Designing an antibody against silR

The target is the probable transcriptional regulatory protein silR from Pseudomonadota, or possibly one domain of it: MKTLTSGEIAKYCDVNLRTVIRWIDSGRLKGYKLPGGGNNRVKEEDFLAFLQDNELPIPADFQSKETRVLIVDDELQVAKAISRVTTRAGFKSVIATDPFMAGALLTSFKPQLMTLDLSMPGVNGYDIVKFARHDYDDKSLKILIISALGEEQRQQALDLGADMSLPKPFSNKELLNTIESLLVK

The starting antibody Fv, numbered sequentially along its heavy (H:) and light (L:) chains, is: VH: EVQLVQSGAEVKKPGDSLKISCKGSGYNFINHWIGWVRQKPGKGLEWMGIINPYKGSTRYSPSSLGQVSISVDKSISTAYLQWSSLKASDTAMYYCARLVNPGFLGPLDVGFGYWGQGTLVTVSS VL: QSVLTQPPSVSAAPGQKVTISCSGSNSNIGKYDVSWYQQLPETAPKLLIYENDLRASGIPDRFSGSKSGTSATLGITGLQTGDEADYYCGTWDSSKSSGVFGTGTKVTVL

Predicted complex (target, then binder):
């Protein structure tokens, strides 16, 4: 479970460190000491409860941002596997198993990230990248190619405007690290 | 750098309405209660009231309750003090001030750490 | 009528020490933290001390605060001509459900 130091809380609340220590000592803010250390620690959930109980706003760092991921893959089992990783990481995800649904969801769901399989039957995956960059007017959309095709084919999608590629097969750790890399900066 | 910048001086007649403002900058406006303090000519400081910009909750002194209204517009980081009908006895310097600690964590935290420059309100017939 | 009483004035020569008392009751100083403010002529007040004895940022250590029972004290050592001002204590009062300020003390540097 995430914890905060008294110093971090003092920065978030813009108060003197002594003020936070007095909150903990009086029992207004629940805290505890680490074994062998003299420093107070406060569980993130206890800090957030303290803010709410005292009618203080939750800092942006602790507010859930609704990051939306559109998963485009005709193989439903693969799409579900990707969705489990993104959902466990706290993202909101939807699956499209065909390009018509993907196009509709780009407009209605307005994702920050789209994962895209190049190898969907009856559809050129490169055309989907071109559509997302040319006809869909949100240049901030991140496009992650997830494909079993070779390096040349994945590079071709990057040249057309995709942001990164991840070869199939992939581990859950590889997928999550790649997604977080795309969305953090 | 925390700053509170108040609206300019006002010359009014008894019965007039008035709304004076206090714009906060250099901090997240909704994180700290902001209050009003008056000082009549030649007199000391008088605590009037405070507002939580996040929730809009207010507290008034007994002498201010029902006499003035404190409000905020958080979209422009501004607090207001408002009269519906001024009296000659309302002639005073009015300061806005921000609490040093992040709000009213019980009544223990009423220290004003940052002050506006003051708005002189003169009410005469 | 004021719930917090201060001496109207104190004076001392440069370099001397002055103390300013703030007398209250169990409904205010006896229960809640005290703050101290300096008001130079024709200026807004400035916070000196809060939480009874914690100096505000940028305040020199020749300013000190203390609290005992229902009374609080501001101390100024090494008195300077720039310290000539009005000084106010402040706290919460449970009987009024309101913040309150003291009656004010004028410090004169002789």
């Amino acid at each position: 479970m995430k914890t905060l130091t008294s110093g971090e809380i003092a920065k978030y609340c813009d108060v003197n460190l002594r003020t936070v220590i007095r909150w903990i000592d009086s029992g207004r803010l629940k805290g505890y000491k680490l074994p062998g250390g003299g420093n107070n620690r406060v569980k993130e959930e206890d800090f957030l409860a303290f803010l709410q109980d005292n009618e203080l706003p939750i800092p942006a760092d602790f507010q859930s941002k609704e990051t939306r991921v559109l998963i485009v893959d005709d193989e439903l089992q693969v799409a579900k596997a990707i969705s489990r990783v993104t959902t466990r990481a706290g993202f909101k995800s939807v699956i499209a198993t065909d390009p018509f649904m993907a196009g509709a969801l780009l407009t209605s769901f307005k994702p920050q990230l789209m994962t895209l399989d190049l190898s969907m039957p009856g559809v050129n995956g490169y055309d989907i990248v071109k559509f997302a960059r040319h006809d869909y007017d949100d240049k901030s959309l991140k496009i992650l190619i997830i494909s079993a095709l070779g390096e040349e084919q994945r590079q071709q999608a990057l040249d057309l405007g995709a942001d990164m590629s991840l070869p199939k097969p992939f581990s859950n750790k590889e997928l999550l690290n790649t997604i977080e890399s795309l969305l953090v900066k | 750098e925390v700053q509170l910048v108040q609206s300019g001086a006002e010359v009014k007649k008894p019965g007039d309405s008035l709304k004076i403002s206090c714009k906060g900058s250099g901090y997240n406006f909704i994180n700290h209660w902001i209050g009003w303090v008056r000082q009549k000519p030649g007199k000391g400081l008088e605590w009037m009231g405070i507002i939580n910009p996040y929730k809009g909750s207010t507290r008034y002194s007994p002498s201010s309750l029902g006499q003035v209204s404190i409000s905020v517009d958080k979209s422009i980081s501004t607090a207001y003090l408002q009269w519906s009908s001024l009296k000659a006895s309302d002639t005073a310097m009015y300061y806005c001030a921000r609490l040093v600690n992040p709000g009213f964590l019980g009544p223990l935290d009423v220290g004003f750490g940052y002050w506006g420059q003051g708005t002189l309100v003169t009410v005469s017939s | 009528q004021s719930v917090l009483t201060q001496p109207p004035s104190v004076s001392a020569a440069p370099g001397q020490k002055v103390t300013i008392s703030c007398s209250g009751s169990n409904s205010n100083i006896g229960k809640y933290d005290v703050s101290w403010y300096q008001q130079l002529p024709e200026t807004a007040p400035k916070l000196l001390i809060y939480e009874n004895d914690l100096r505000a940022s940028g305040i020199p250590d020749r300013f000190s605060g203390s609290k005992s029972g229902t009374s609080a004290t501001l101390g100024i050592t090494g008195l300077q001509t720039g310290d000539e001002a009005d000084y106010y204590c402040g706290t919460w009062d449970s009987s009024k459900s309101s913040g309150v300020f003291g009656t004010g003390t004028k410090v004169t540097v002789l």

All structures and effects here are computed by a prediction model rather than measured, and real binding may differ.

Design 1. The starting antibody is our first template, the best design so far, against which a change is judged. The change is L:Tyr50Phe, at a framework tyrosine that only grazes the target's Asn16 and Thr19 (residues without a chain prefix belong to the target). The design is predicted to bind more weakly, and the template stays. The model cannot place this variant on the target with confidence. Phenylalanine lacks only the hydroxyl group, and the tyrosine's faint contacts do not explain the loss.

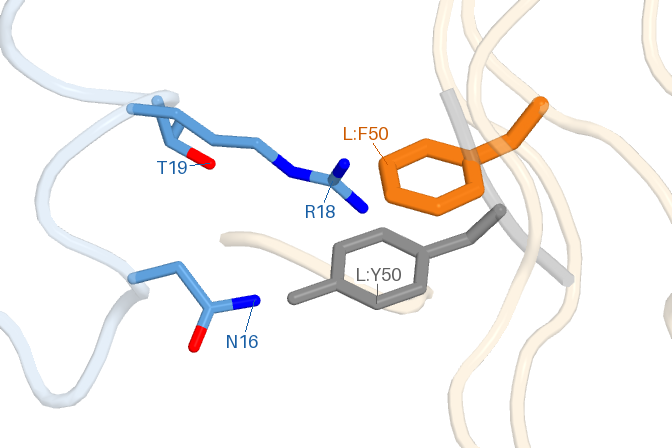
L:Tyr50Phe beside target Asn16, Arg18 and Thr19, with the old side chain in gray, the new one in orange and target residues in blue. In every panel, a dashed line is a polar contact in that particular model; the text counts only contacts that most of the models share.

Design 2. H:Gly106Asp puts an acidic side chain on a CDR-H3 glycine that has no stable contact with the target. The modelled interaction gets stronger, and this design becomes the template. The aspartate just reaches Arg28. The contact is light, but opposite charges attract even without close packing, which is a plausible source of the gain.

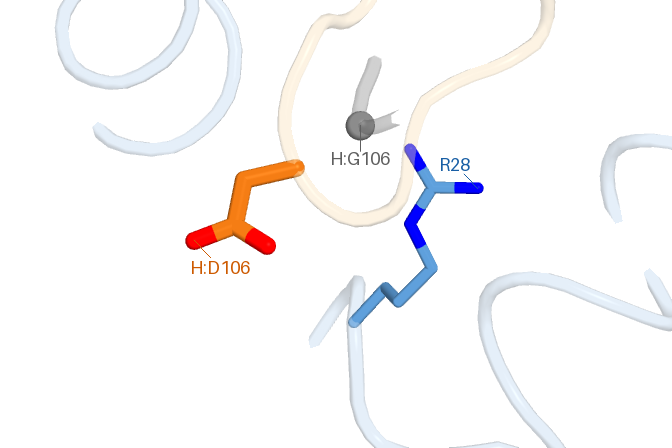
H:Gly106Asp with target Arg28.

Design 3. In the same loop, H:Gly103Tyr replaces a glycine that brushes Asn54. By the model, this antibody is far less likely to bind, so the change is dropped. No reliable pose emerges. There may be no room for a ring near Trp23, Arg28 and Phe50, or the loop may need a backbone shape that glycine adopts more easily than other residues.

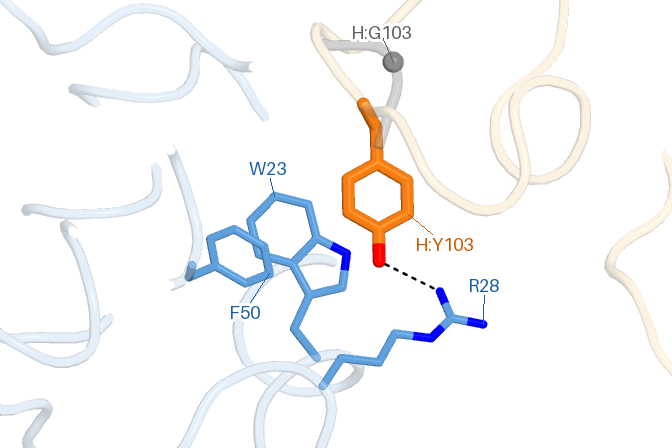
H:Gly103Tyr with target Trp23, Arg28 and Phe50.

Design 4. H:Val100Asp adds a negative charge to CDR-H3, at a valine in slight contact with Asp14. It is expected to reduce affinity sharply, and we keep the template. Again the model finds no arrangement it trusts, so any reason is tentative. The new carboxylate could repel Asp14, or the loop could depend on a nonpolar residue here to hold its shape.

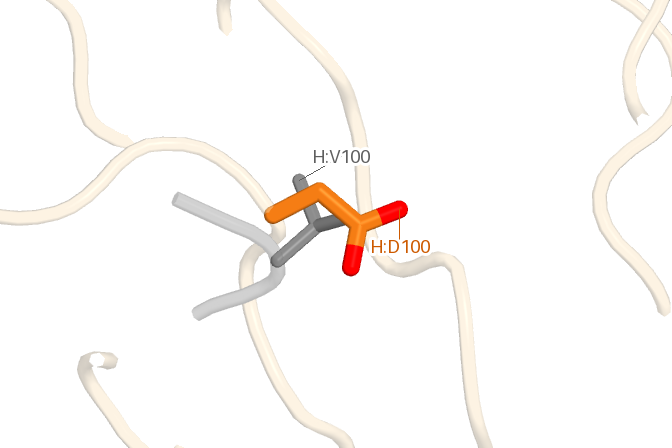
H:Val100Asp, with no target residue close enough to be drawn.

Design 5. Over in CDR-H1, H:His32Arg changes a histidine that sits at the edge of contact with Cys13 and Asp14. The design is predicted to bind much more tightly and takes over as the template. The arginine forms hydrogen bonds to the backbone of both target residues. Its longer side chain ends in a group rich in hydrogen bond donors, which probably lets it reach carbonyl oxygens that histidine could only approach. A positive charge should also be comfortable beside Asp14.

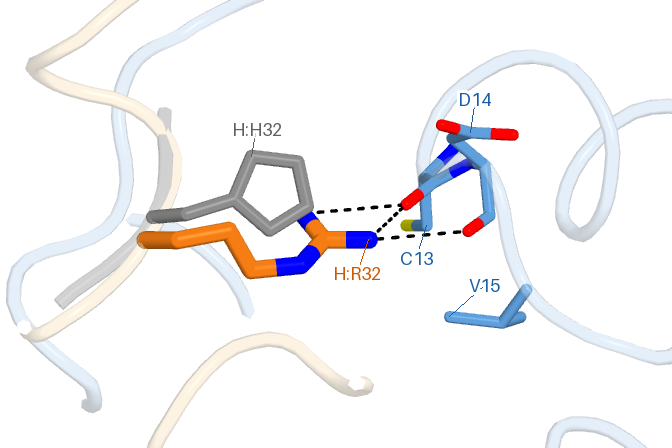
H:His32Arg with target Cys13, Asp14 and Val15.

Design 6. H:Leu105Arg alters a CDR-H3 leucine that lies against Asn54 and Glu55 and hydrogen bonds to Asn54 through its own backbone. Predicted affinity stays about the same, and the template is unchanged. Arginine preserves those contacts and adds a hydrogen bond to the backbone of Asp53. Its long stem can apparently stand in for leucine, while the extra bond may only repay the cost of fixing a flexible side chain in place.

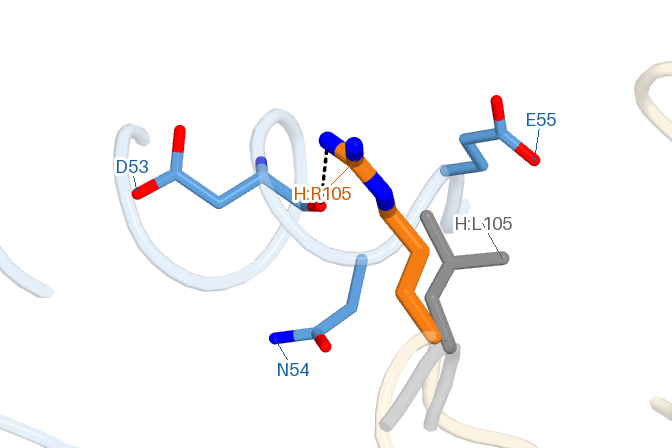
H:Leu105Arg with target Asp53, Asn54 and Glu55, the old binder laid onto the new pose.

Design 7. This design combines H:Asn31Val, H:Ser57Asn, H:Leu105Asp and L:Leu54Val. In the template, H:Asn31 in CDR-H1 grazes Pro57, H:Ser57 in CDR-H2 hydrogen bonds to Glu55, H:Leu105 contacts Asn54 and Glu55, and L:Leu54 in CDR-L2 rests on Asn16. The modelled interaction gets much weaker, and none of the changes is kept. The antibody shifts on the target. H:Val31 now packs against Pro57, L:Val54 meets Arg18, and H:Lys55 gains a salt bridge to Glu55. However, H:Asn57 and H:Asp105 make no lasting contact, H:Asn52 loses its bond to the Glu55 backbone, and H:Tyr54 comes away from Leu56 and Pro57. An aspartate near the acidic Asp53 and Glu55 is a reasonable suspect, but the effects of the individual changes cannot be separated.

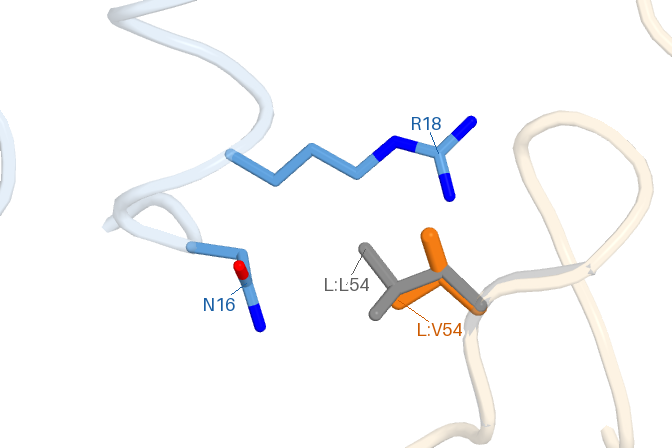
L:Leu54Val with target Asn16 and Arg18, the old binder laid onto the new pose.

Design 8. H:Val100Ile, H:Leu105Arg, H:Pro107Gly and H:Leu108Gly arrive together in CDR-H3. Beforehand, H:Val100 and H:Leu108 have no consistent target contact, H:Leu105 lies on Asn54 and Glu55, and the backbone of H:Pro107 hydrogen bonds to Arg28. The combination is expected to enhance affinity, and the whole set passes into the new template. H:Arg105 bonds to Asn54 and the Asp53 backbone and now forms a salt bridge with Glu55. H:Ile100 skims Asp14, H:Gly107 gives up the bond to Arg28, and H:Gly108 lightly touches that arginine. The light chain's contacts rearrange too: L:Glu51 lets go of Arg18, L:Asp53 and L:Leu54 engage Arg22, and L:Asp33 loses its salt bridge to Arg22. The glycines may let the loop settle more favorably, but no single change can take the credit, and H:Leu105Arg alone made little difference.

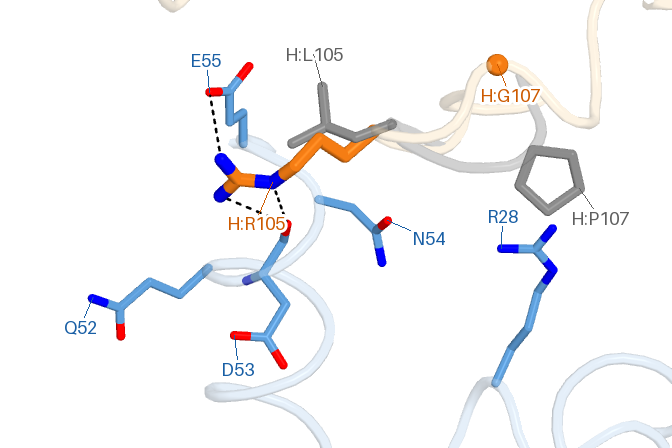
H:Leu105Arg and H:Pro107Gly with target Arg28, Gln52, Asp53, Asn54 and Glu55.

Design 9. H:Arg105Ile swaps out the arginine that bonds to Asp53 and Asn54 and pairs with Glu55. By the model, binding is about as likely as before, so the template keeps its arginine. Isoleucine loses the Asp53 bond and the salt bridge, but holds the backbone bond to Asn54 and packs against Asn54 and Glu55. Elsewhere, L:Asp53 picks up a salt bridge to Arg18. Together with design 6, this suggests that position H:105 contributes through its backbone and nonpolar bulk, with the positive charge optional.

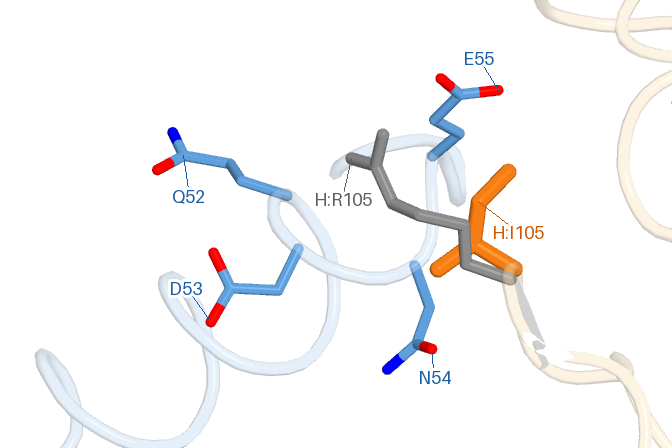
H:Arg105Ile with target Gln52, Asp53, Asn54 and Glu55.

Design 10. H:Tyr54Thr shortens a CDR-H2 side chain that lies across Glu55, Leu56 and Pro57. This antibody is predicted to bind more weakly and is set aside. Threonine only brushes Glu55 and Pro57. Nearby, H:Ser57 loses its hydrogen bond to Glu55, H:Arg105 loses its bond to Asn54, and H:Asn52 moves from the backbone of Glu55 to its side chain. New salt bridges from L:Asp33 to Arg22 and from L:Asp53 to Arg18 do not compensate. The broad ring probably both covers this target loop and steadies the bonds around it.

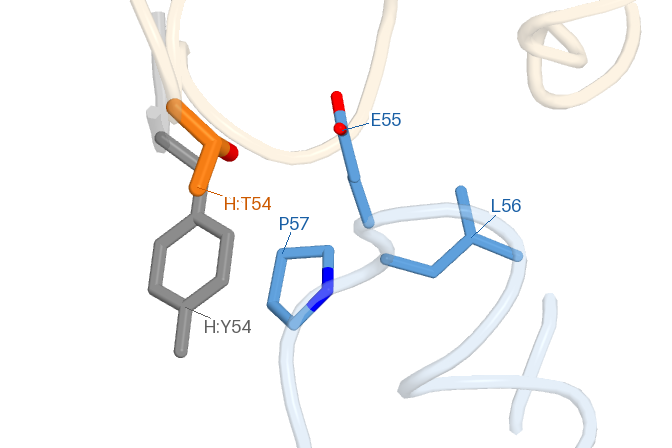
H:Tyr54Thr with target Glu55, Leu56 and Pro57.

Design 11. H:Tyr54Asp puts an acid in place of the same ring over Glu55, Leu56 and Pro57. The change is expected to reduce affinity, and the tyrosine stays. Aspartate packs only against Pro57. Repulsion from Glu55 may contribute, but neutral threonine also fares worse, so lost coverage is the simpler explanation for both.

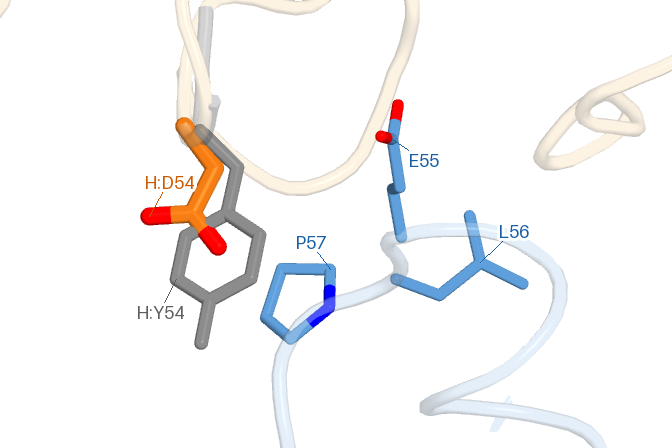
H:Tyr54Asp with target Glu55, Leu56 and Pro57.

Design 12. L:Tyr50Leu returns to the framework tyrosine that grazes Asn16 and Thr19. The modelled interaction is about as strong as before, and the template stands. Leucine makes no stable target contact. Its neighbors trade partners, with L:Glu51 regaining Arg18 and L:Asp33 regaining Arg22, while L:Asp53 and L:Leu54 leave Arg22. Neither the ring nor the hydroxyl seems essential in this template, which leaves the result for phenylalanine, obtained on the starting antibody, unexplained.

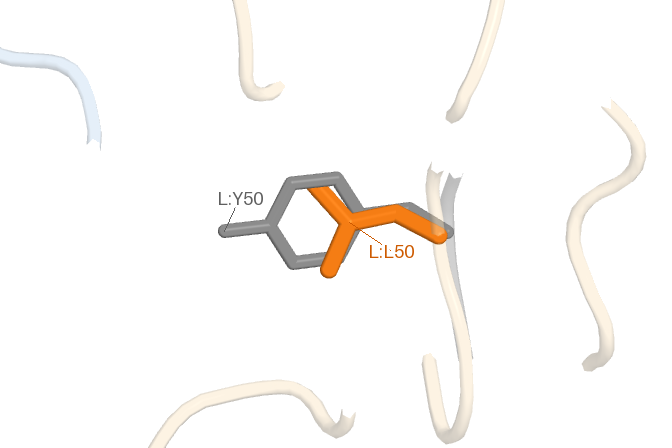
L:Tyr50Leu, with the old binder laid onto the new pose and no target residue near enough to be drawn.

Design 13. H:Ile30Val trims a methyl group from a CDR-H1 residue that packs against Pro57. Predicted affinity hardly moves, and the isoleucine is retained. Valine reaches Pro57 only lightly. Close packing from this position seems to matter little, perhaps because H:Tyr54 also covers the proline.

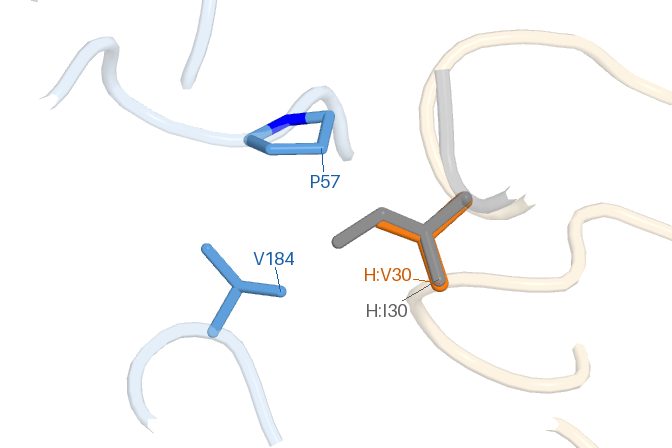
H:Ile30Val with target Pro57 and Val184, the old binder laid onto the new pose.

Design 14. L:Glu51Asn removes the charge from a CDR-L2 glutamate that packs and hydrogen bonds with Thr19, and holds Arg22 through a salt bridge and a backbone hydrogen bond. The model finds this design about equally likely to bind, so the template remains. Asparagine keeps the hydrogen bonds to Thr19 and Arg22 but loses the salt bridge and the packing. The charge may be dispensable because L:Asp53 also pairs with Arg22.

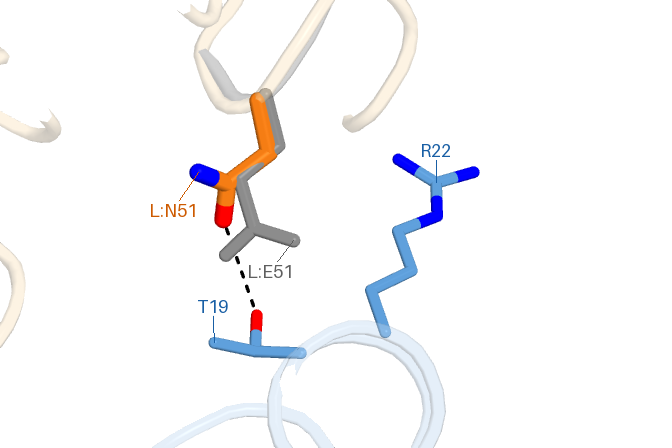
L:Glu51Asn with target Thr19 and Arg22, the old binder laid onto the new pose.

The best design overall is design 8, which has a confidently modelled interface and is predicted to bind much more tightly than the starting antibody. It carries H:His32Arg, H:Val100Ile, H:Leu105Arg, H:Gly106Asp, H:Pro107Gly and H:Leu108Gly, with the light chain unchanged.

Its sequence is: VH: EVQLVQSGAEVKKPGDSLKISCKGSGYNFINRWIGWVRQKPGKGLEWMGIINPYKGSTRYSPSSLGQVSISVDKSISTAYLQWSSLKASDTAMYYCARLINPGFRDGGDVGFGYWGQGTLVTVSS VL: QSVLTQPPSVSAAPGQKVTISCSGSNSNIGKYDVSWYQQLPETAPKLLIYENDLRASGIPDRFSGSKSGTSATLGITGLQTGDEADYYCGTWDSSKSSGVFGTGTKVTVL

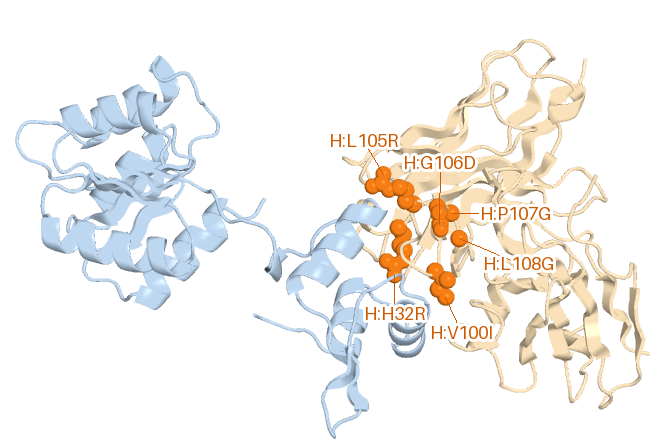
The whole final complex, with the target in pale blue, the binder in pale orange and side chains that differ from the start as orange spheres.

So what does silR want from a binder? The predictions most clearly favor an arginine at H:32 to bond with the backbone of Cys13 and Asp14, an acid at H:106 to meet Arg28 (a salt bridge in the final model), and a broad side chain such as tyrosine at H:54 to cover Glu55, Leu56 and Pro57. Around these, H:Asn52 and H:Ser57 hydrogen bond to Glu55, while H:Pro102 and H:Phe104 cover the largely nonpolar patch of Val15, Trp23, Phe50 and Leu56, though none of these was changed on its own.

There is more freedom at H:105, where leucine, isoleucine and arginine all serve, and at H:30, where valine can replace isoleucine. On the light chain, the models place acidic and polar CDR-L2 residues against Thr19 and Arg22, but no particular salt bridge there looks essential. The predictions argue against a bulky ring at H:103, an acid at H:100, a small side chain at H:54 and, for unclear reasons, phenylalanine at L:50. An acid at H:105 also deserves caution, although it was only tried alongside other changes.